# Nanobody substitutions against ATP synthase subunit delta

The target is mitochondrial ATP synthase subunit delta from *Schizosaccharomyces pombe*.

Target sequence: AQAVQKNEKLVLSMALPYQTIYEKVPVTQVDIPAEDGEMGILKDHVPMIQCLKPGVISVTDESSNKSKYFISGGFAVQQPSNELSITVPEAYKLEDFSSSVANQLLEKHKAEMNSSDEGVAAEAAVRVSVLESLVRALK

Starting nanobody, numbered sequentially along the chain: QLQLVESGGGLVQAGGSLRLSCTASGSAFKMGWFRQGPGKEREFVASIRVGSGRTYYVDSVKGRFTISRDNAKNTLYLQMNSLKSEDTAVYYCAAQEEILDFSELHWGKGTRVTVSS

Folding the sequences together gives this model.
């Protein structure tokens, strides 16, 4: 098979529709909340396309510093060249959230899971799942 | 419910400046500005996270527009400099009380900005 890995390092590009967060930046590892489960991507990871669910992207730079972003969803594409591209509609630095407010919202939506209205209860269950992930990440 | 009242729109010549204001009746997780030009979809312009103060801009306005907020007055601002004709639009203040899309965005009624040649 042809070797198409032009980059010796994992190279991250990560963008919103209106802003680039990373533009071809060498990194050590990117952890993504893939639909099939959380996964870590290092250099030479097999090529893939992943649908991202709401959760945390963690970027480990070459100095071993981690930057964490809570996302509403998106897509990740790993190329044979060691280029990882992530596109998300929104991303938030975890520091943008208050742990106390996140917990208050969690309790509010947990209460709504007991609604006799199936639509309200189902929507609340989704929100609780997302908020539990966020609260864990803020610890 | 959360109410948003915009002001500051008007007619301005290209290259000029305008400052928009939006006063909110309550708290929000994030606030921002959107715009809708003639025959176009409503598009994001800028946002600010109320707690951290972190700002975000669409690429086409970076360096020209500045979003800011007066926390004591619960008032959001958009300073628009070096205005171009393509900035002509109705500008809407928006706020989200809860994270992500757990609450619907609240919208102001909009303020019209016209940039003349």
């Amino acid at each position: 098979a042809q070797a198409v890995q032009k980059n010796e390092k994992l190279v991250l590009s990560m963008a919103l529709p209106y802003q680039t967060i990373y533009e071809k930046v060498p990194v050590t590892q990117v952890d993504i909340p893939a639909e099939d489960g959380e996964m870590g991507i290092l250099k030479d990871h097999v090529p893939m396309i992943q649908c991202l669910k709401p959760g945390v992207i963690s970027v480990t730079d070459e100095s071993s510093n981690k930057s964490k972003y809570f996302i509403s969803g998106g897509f990740a594409v790993q190329q044979p060249s060691n280029e990882l591209s992530i596109t998300v509609p929104e991303a938030y630095k975890l520091e943008d959230f208050s742990s106390s407010v996140a917990n208050q919202l969690l309790e509010k939506h947990k209460a709504e899971m007991n609604s006799s209205d199936e639509g309200v209860a189902a929507e609340a269950a989704v929100r609780v799942s997302v908020l539990e992930s966020l609260v864990r990440a803020l610890k | 419910q959360l109410q948003l009242v915009e002001s500051g729109g008007g007619l301005v010549q290209a290259g000029g400046s305008l400052r928009l204001s939006c006063t909110a009746s309550g708290s929000a997780f994030k606030m921002g500005w959107f715009r809708q030009g003639p025959g176009k979809e409503r598009e994001f312009v800028a946002s600010i996270r109320v707690g951290s103060g972190r700002t975000y801009y669409v690429d086409s306005v970076k360096g020209r527009f500045t979003i800011s907020r007066d926390n004591a007055k619960n008032t959001l601002y958009l300073q628009m400099n070096s205005l171009k004709s393509e900035d002509t639009a109705v500008y809407y203040c928006a706020a989200q009380e809860e994270i992500l899309d757990f609450s619907e965005l609240h919208w102001g009624k909009g303020t019209r900005v016209t940039v003349s040649s």

All structures and outcomes here are computed predictions, not experimental measurements.

## Trial 1: R49F

R49F, in CDR2, makes the modelled interaction far stronger, and this variant becomes the template for further substitutions. The starting nanobody has no reliable placement on the target, whereas F49 rests against target Y92 and D96. An aromatic ring beside the tyrosine plausibly helps to anchor the binder.

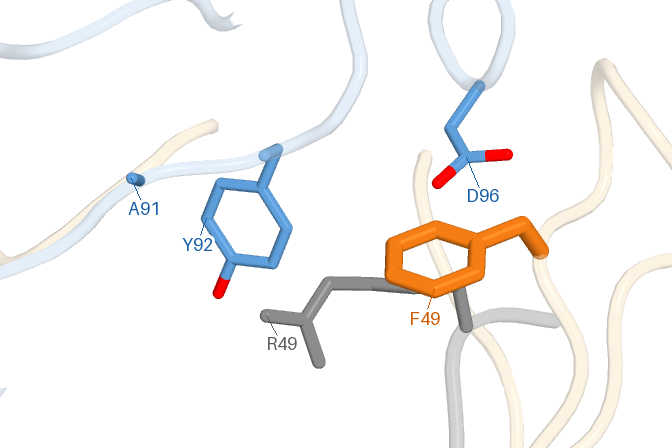
R49F near target A91, Y92 and D96, with the old side chain gray, the new one orange and target residues blue. Each close-up shows one of several predicted models, with close polar atoms joined by dashes; the text goes by what most predictions agree on, which may be fewer bonds.

## Trial 2: F29Y/F49G

With F29Y/F49G, computed binding goes down sharply. In the template, F29 in CDR1 contacts target Y92 and F97, and F49 contacts Y92 and D96. The variant cannot be placed reliably. Either the added hydroxyl or the deleted ring could disrupt this aromatic cluster.

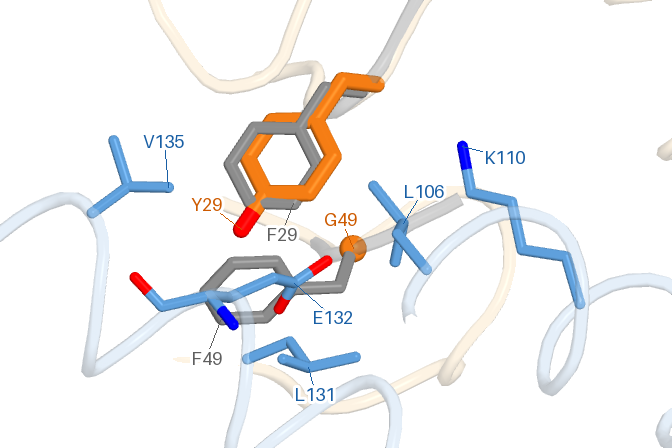
F29Y/F49G near target L106, K110, L131, E132 and V135, with the old binder laid onto the new pose.

## Trial 3: S27H/E97L/E98D

S27H/E97L/E98D comes out far behind in the prediction. Template S27 only grazes the target, but E97 and E98 in CDR3 form salt bridges with target K108, and E98 also engages R127 and H109. The variant's placement is too uncertain to show which substitution is responsible.

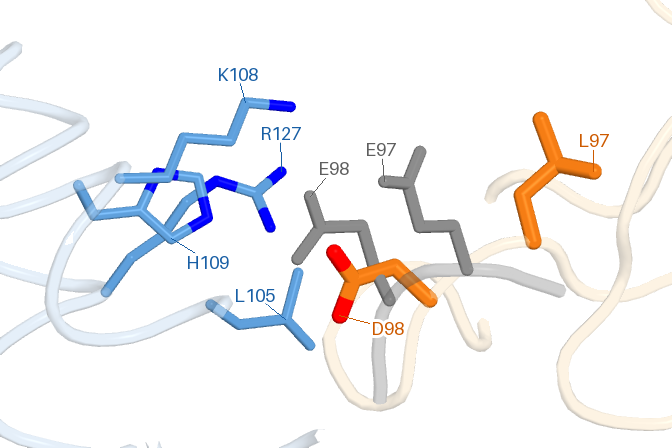
E97L/E98D near target L105, K108, H109 and R127.

## Trial 4: F29L/E98W/I99W

F29L/E98W/I99W is predicted to impair binding. Binder L29 loses the contact with target Y92, and W98 trades salt bridges for packing against R127, V130 and L131. Binder W99 reaches target F70, I71 and Y92 but leaves L131 and L134. The new packing apparently does not offset the losses.

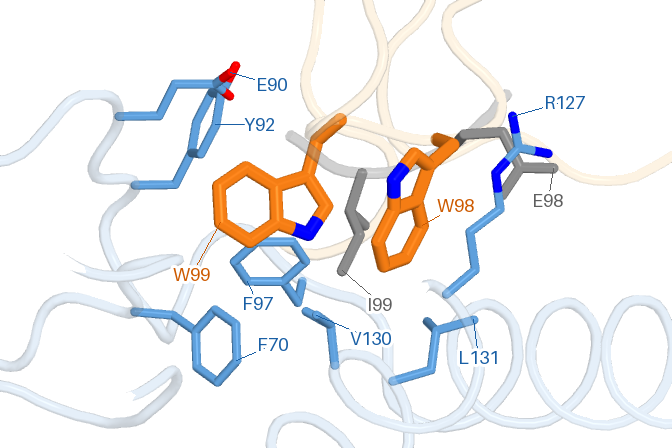
E98W/I99W near target F70, Y92, F97, R127, V130 and L131.

## Trial 5: F29L/F49N/S52K

The modelled interaction gets slightly weaker with F29L/F49N/S52K. Binder L29 keeps its aromatic partners, N49 only brushes target Y92 and D96, and residue 52 switches its hydrogen bond from target D96 to the E95 backbone. The nanobody shifts, gaining contacts with target Y18 and Q19 that may partly compensate for lost CDR3 contacts.

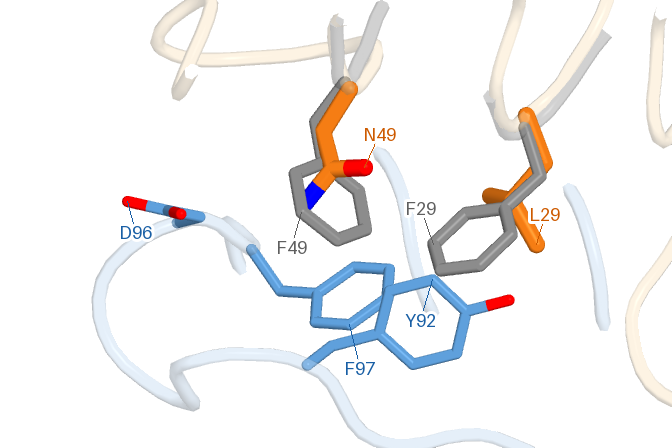
F29L/F49N near target Y92, D96 and F97, with the old binder laid onto the new pose.

## Trial 6: F29N/D101R

The F29N/D101R variant is predicted to bind more weakly. Binder N29 contacts target V101 instead of Y92 and F97. D101R removes a negative charge near target E90 and preserves the backbone hydrogen bond to it, so lost aromatic packing seems the likelier cause, although the substitutions are not separated.

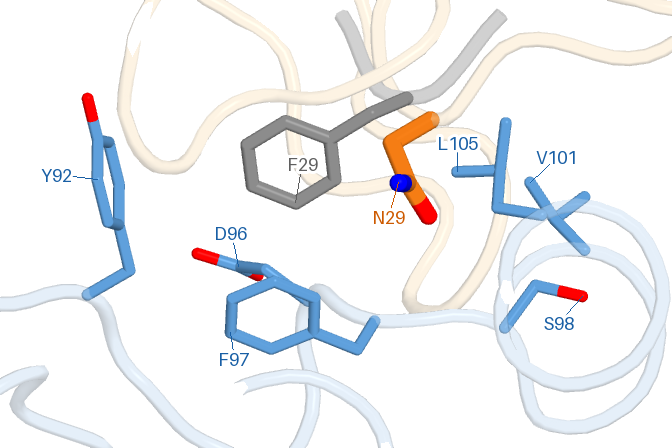
F29N near target Y92, F97 and V101.

## Trial 7: S52H/D101V

Computed binding goes down steeply with S52H/D101V. Template S52 hydrogen-bonds to target D96, and template D101 makes a backbone hydrogen bond to E90. The bulkier histidine or the branched valine may fit these polar sites poorly, but the variant yields no dependable pose to inspect.

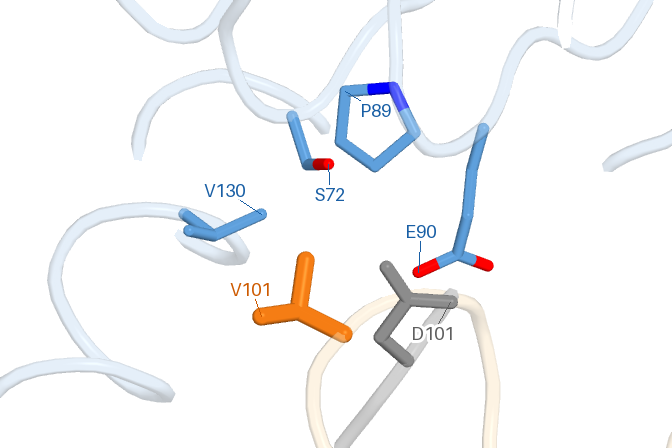
D101V near target S72, P89, E90 and V130.

## Trial 8: A28T

A28T, in CDR1, comes out behind in the prediction. The alanine scarcely reaches target V101, yet with threonine the binder's placement becomes uncertain. The contacts do not explain this result.

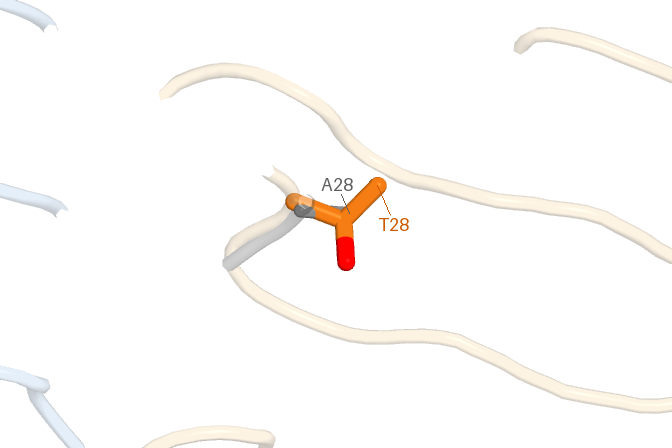
A28T, with no target residue close enough to be drawn.

## Trial 9: I99F

I99F is predicted to improve binding and joins the template. The isoleucine contacts target F97, L131 and L134. Phenylalanine retains F97 and L134 while adding F70, E90, Y92 and V130, and probably fills this largely hydrophobic patch better. The gain comes despite binder E98 losing its salt bridge to target K108.

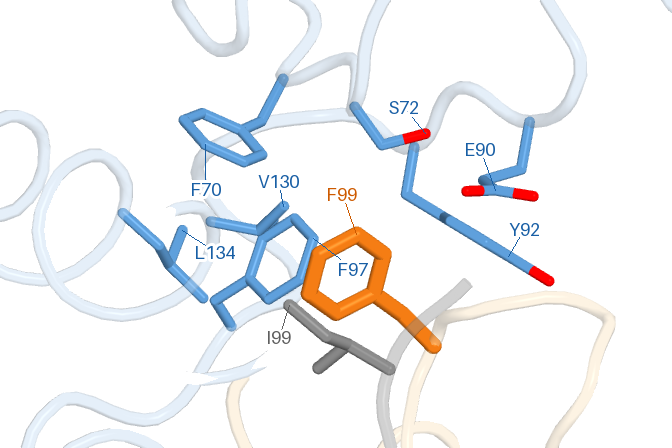
I99F near target F70, E90, Y92, F97, V130 and L134.

## Trial 10: L100F

L100F makes the modelled interaction weaker. The side chain moves from target V130 to R127 and L131, while its neighbors E98 and F99 lose packing against target H109 and E90, respectively. Binder R54 also approaches the like-charged target K93. These rearrangements may cost more than the ring contributes.

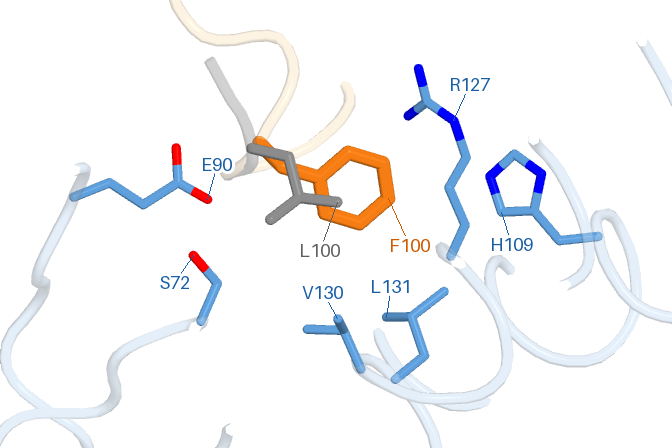
L100F near target E90, H109, R127, V130 and L131.

## Trial 11: G51A/L100F

G51A/L100F comes out slightly ahead in the prediction, and both substitutions enter the template. Where G51 in CDR2 hardly meets the target, A51 lies against target F97 and S98. Binder F100 contacts target H109, R127 and L131 instead of V130. Since L100F alone falls behind, G51A makes the difference, perhaps through its added methyl group or a stiffer loop.

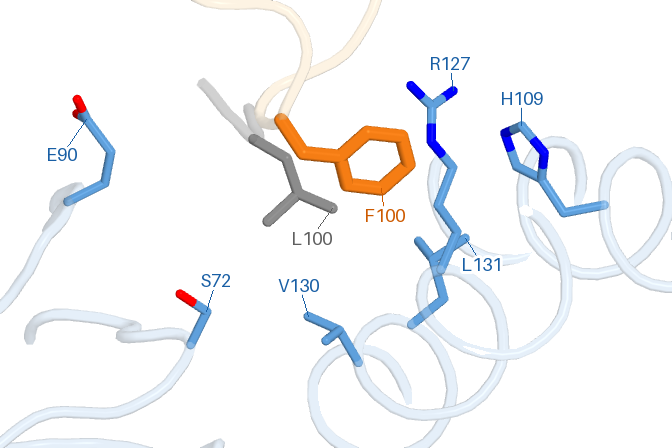
L100F near target H109, R127, V130 and L131.

## Trial 12: S52N/F100Q

S52N/F100Q leaves computed binding about level, and the template stands. Binder N52 preserves the hydrogen bond to target D96 and adds one to the E95 backbone. Binder Q100 keeps target R127 but exchanges H109 and L131 for V130. Both substitutions may be tolerated, or their effects may cancel.

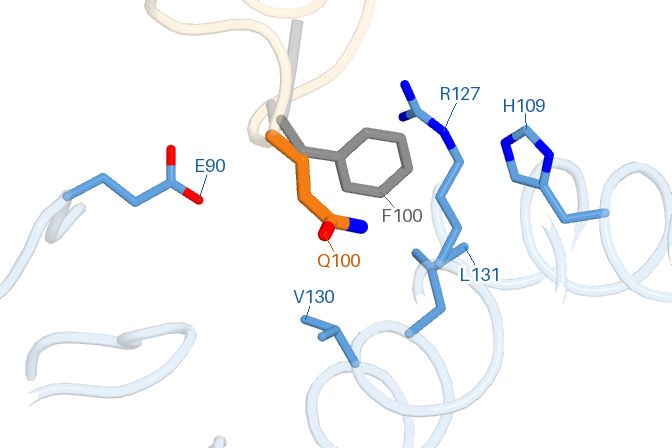
F100Q near target H109, R127, V130 and L131.

## Trial 13: A28T/E98H/D101G

The A28T/E98H/D101G variant is predicted to bind more weakly. Replacing the two acidic residues removes salt bridges to target K108 and R127, and binder F100 moves from R127 and L131 toward F70 and I71. Binder residue 28 has no persistent contact before or after, but trial 8 makes A28T a plausible contributor.

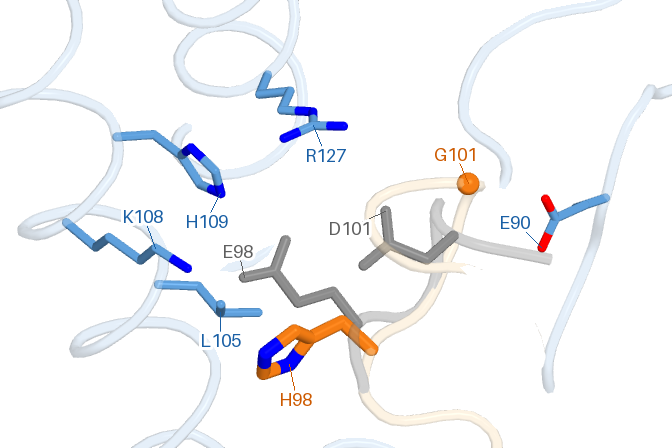
E98H/D101G near target E90, L105, K108, H109 and R127.

## Trial 14: F49R/F99G/D101F

F49R/F99G/D101F makes the modelled interaction far weaker. Template F99 contacts target F70, Y92, F97, V130, L131 and L134, whereas glycine merely skims L105. In a shifted pose, binder R49 forms a salt bridge with target D96, and binder F101 reaches the patch around F70. These contacts apparently cannot replace the ring at position 99, though its share of the loss is not isolated.

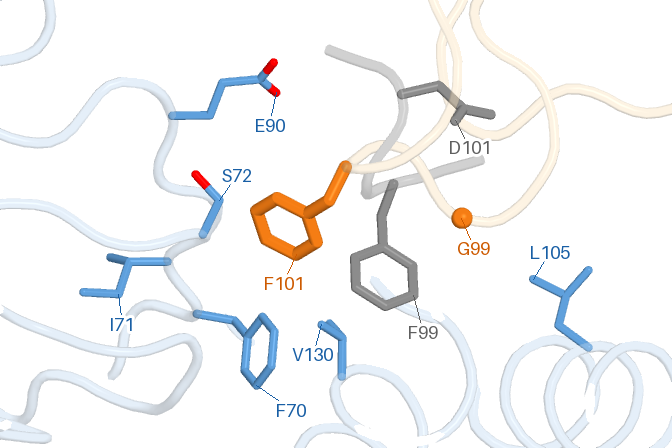
F99G/D101F near target F70, I71, S72, L105 and V130, with the old binder laid onto the new pose.

## Trial 15: E98N

E98N leaves predicted binding essentially unchanged and is not retained. Asparagine still touches target L105 but loses the salt bridges to K108 and R127 and the hydrogen bond to H109. These polar contacts seem to offer little net benefit in this template, perhaps because water competes for them.

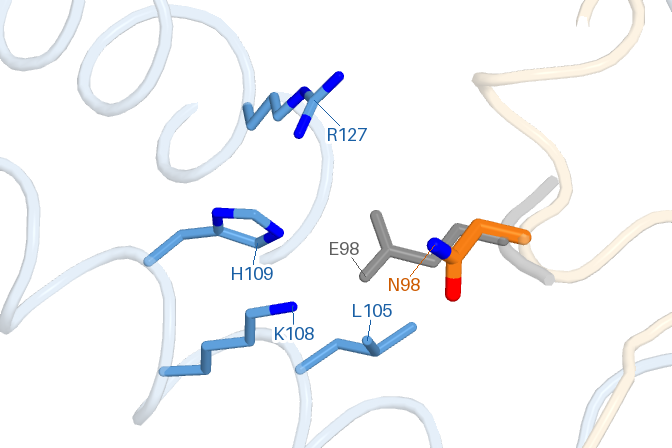
E98N near target L105, K108, H109 and R127.

## Trial 16: A51N

A51N draws roughly even in the prediction, so the template keeps alanine. Asparagine maintains contact with target F97 and S98 and adds hydrogen bonds to the E95 and F97 backbone. The loss of polar contacts from CDR3 to target Y92, H109 and R127 may offset these additions.

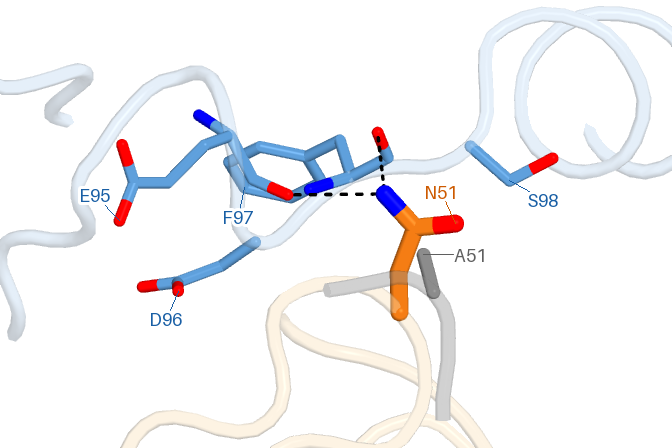
A51N near target E95, D96, F97 and S98.

## Trial 17: E98H/D101G/E104D

The E98H/D101G/E104D variant is predicted to bind more tightly and becomes the template. As in trial 13, salt bridges to target K108 and R127 disappear, while binder F99 gains L105 and binder F100 gains F70 and I71. Glycine may let CDR3 reseat its rings. The two variants differ only at binder positions 28 and 104, which points to the absence of A28T, the presence of E104D, or both. Neither position has a lasting target contact to explain the difference.

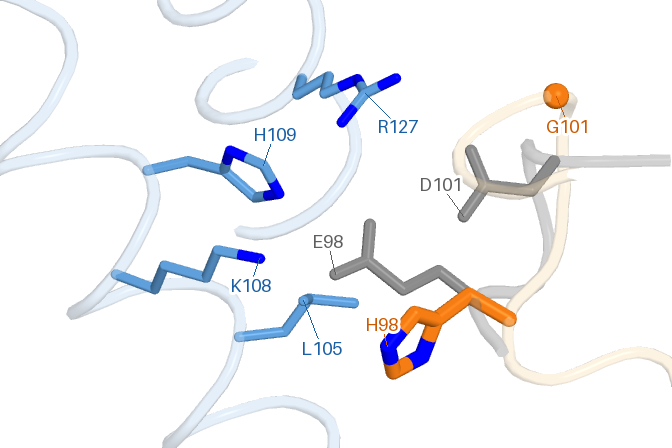
E98H/D101G near target L105, K108, H109 and R127.

## Trial 18: R54Y

R54Y is predicted to impair binding severely. Although close to target K93, this CDR2 arginine forms salt bridges with target E95 and D96. With tyrosine, the binder has no reliable placement, suggesting that a positive charge facing this acidic pair matters.

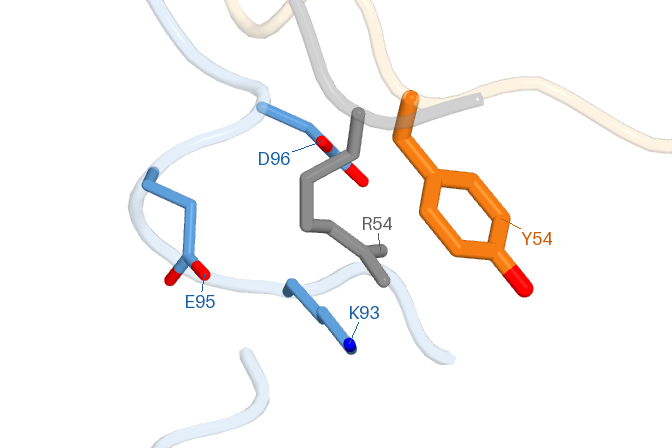
R54Y near target K93, E95 and D96.

## Trial 19: H98L/F99L

Computed binding goes down markedly with H98L/F99L. Binder L98 retains the contact with target L105, but L99 keeps only F97, losing L105, L131 and L134. The smaller side chain at position 99 probably underfills the patch, although H98L may contribute.

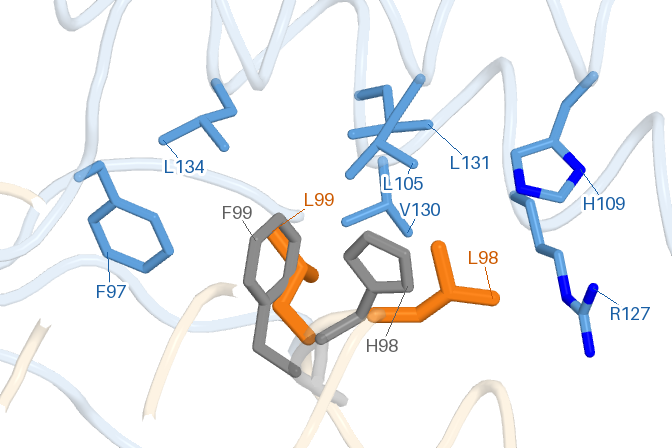
H98L/F99L near target F97, L105, L131 and L134.

## R49F/G51A/E98H/I99F/L100F/D101G/E104D

The best design overall is that of trial 17, which also carries the substitutions from trials 1, 9 and 11. It is predicted to bind far more tightly than the starting nanobody, with moderate confidence in the modelled interface.

Final sequence: QLQLVESGGGLVQAGGSLRLSCTASGSAFKMGWFRQGPGKEREFVASIFVASGRTYYVDSVKGRFTISRDNAKNTLYLQMNSLKSEDTAVYYCAAQEHFFGFSDLHWGKGTRVTVSS

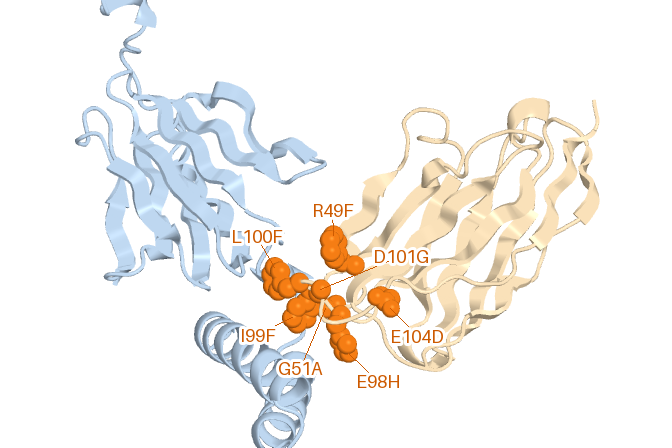
The whole final complex, with the target pale blue, the binder pale orange and side chains that differ from the start as orange spheres.

The predictions favor a binder that covers the target's aromatic and aliphatic surface with phenylalanines. Binder F29 and F49 meet target Y92 and D96, while binder F99 sits against F97, L105, L131 and L134. Binder F100 covers the area around target F70, although the value of that ring appears to depend on context.

At the target's acidic E95 and D96, the predictions favor arginine at binder position 54 and a compact hydrogen-bonding residue, serine or asparagine, at 52. Alanine or asparagine suits position 51. Salt bridges from CDR3 appear dispensable in the later templates: position 98 accepts asparagine, and H98 with G101 is favored alongside A28 and D104.

The changes to avoid, according to the predictions, are threonine at binder position 28 and tyrosine in place of R54. Replacing F29 or F49 and shrinking F99 also look unfavorable, although each is tested only together with other substitutions.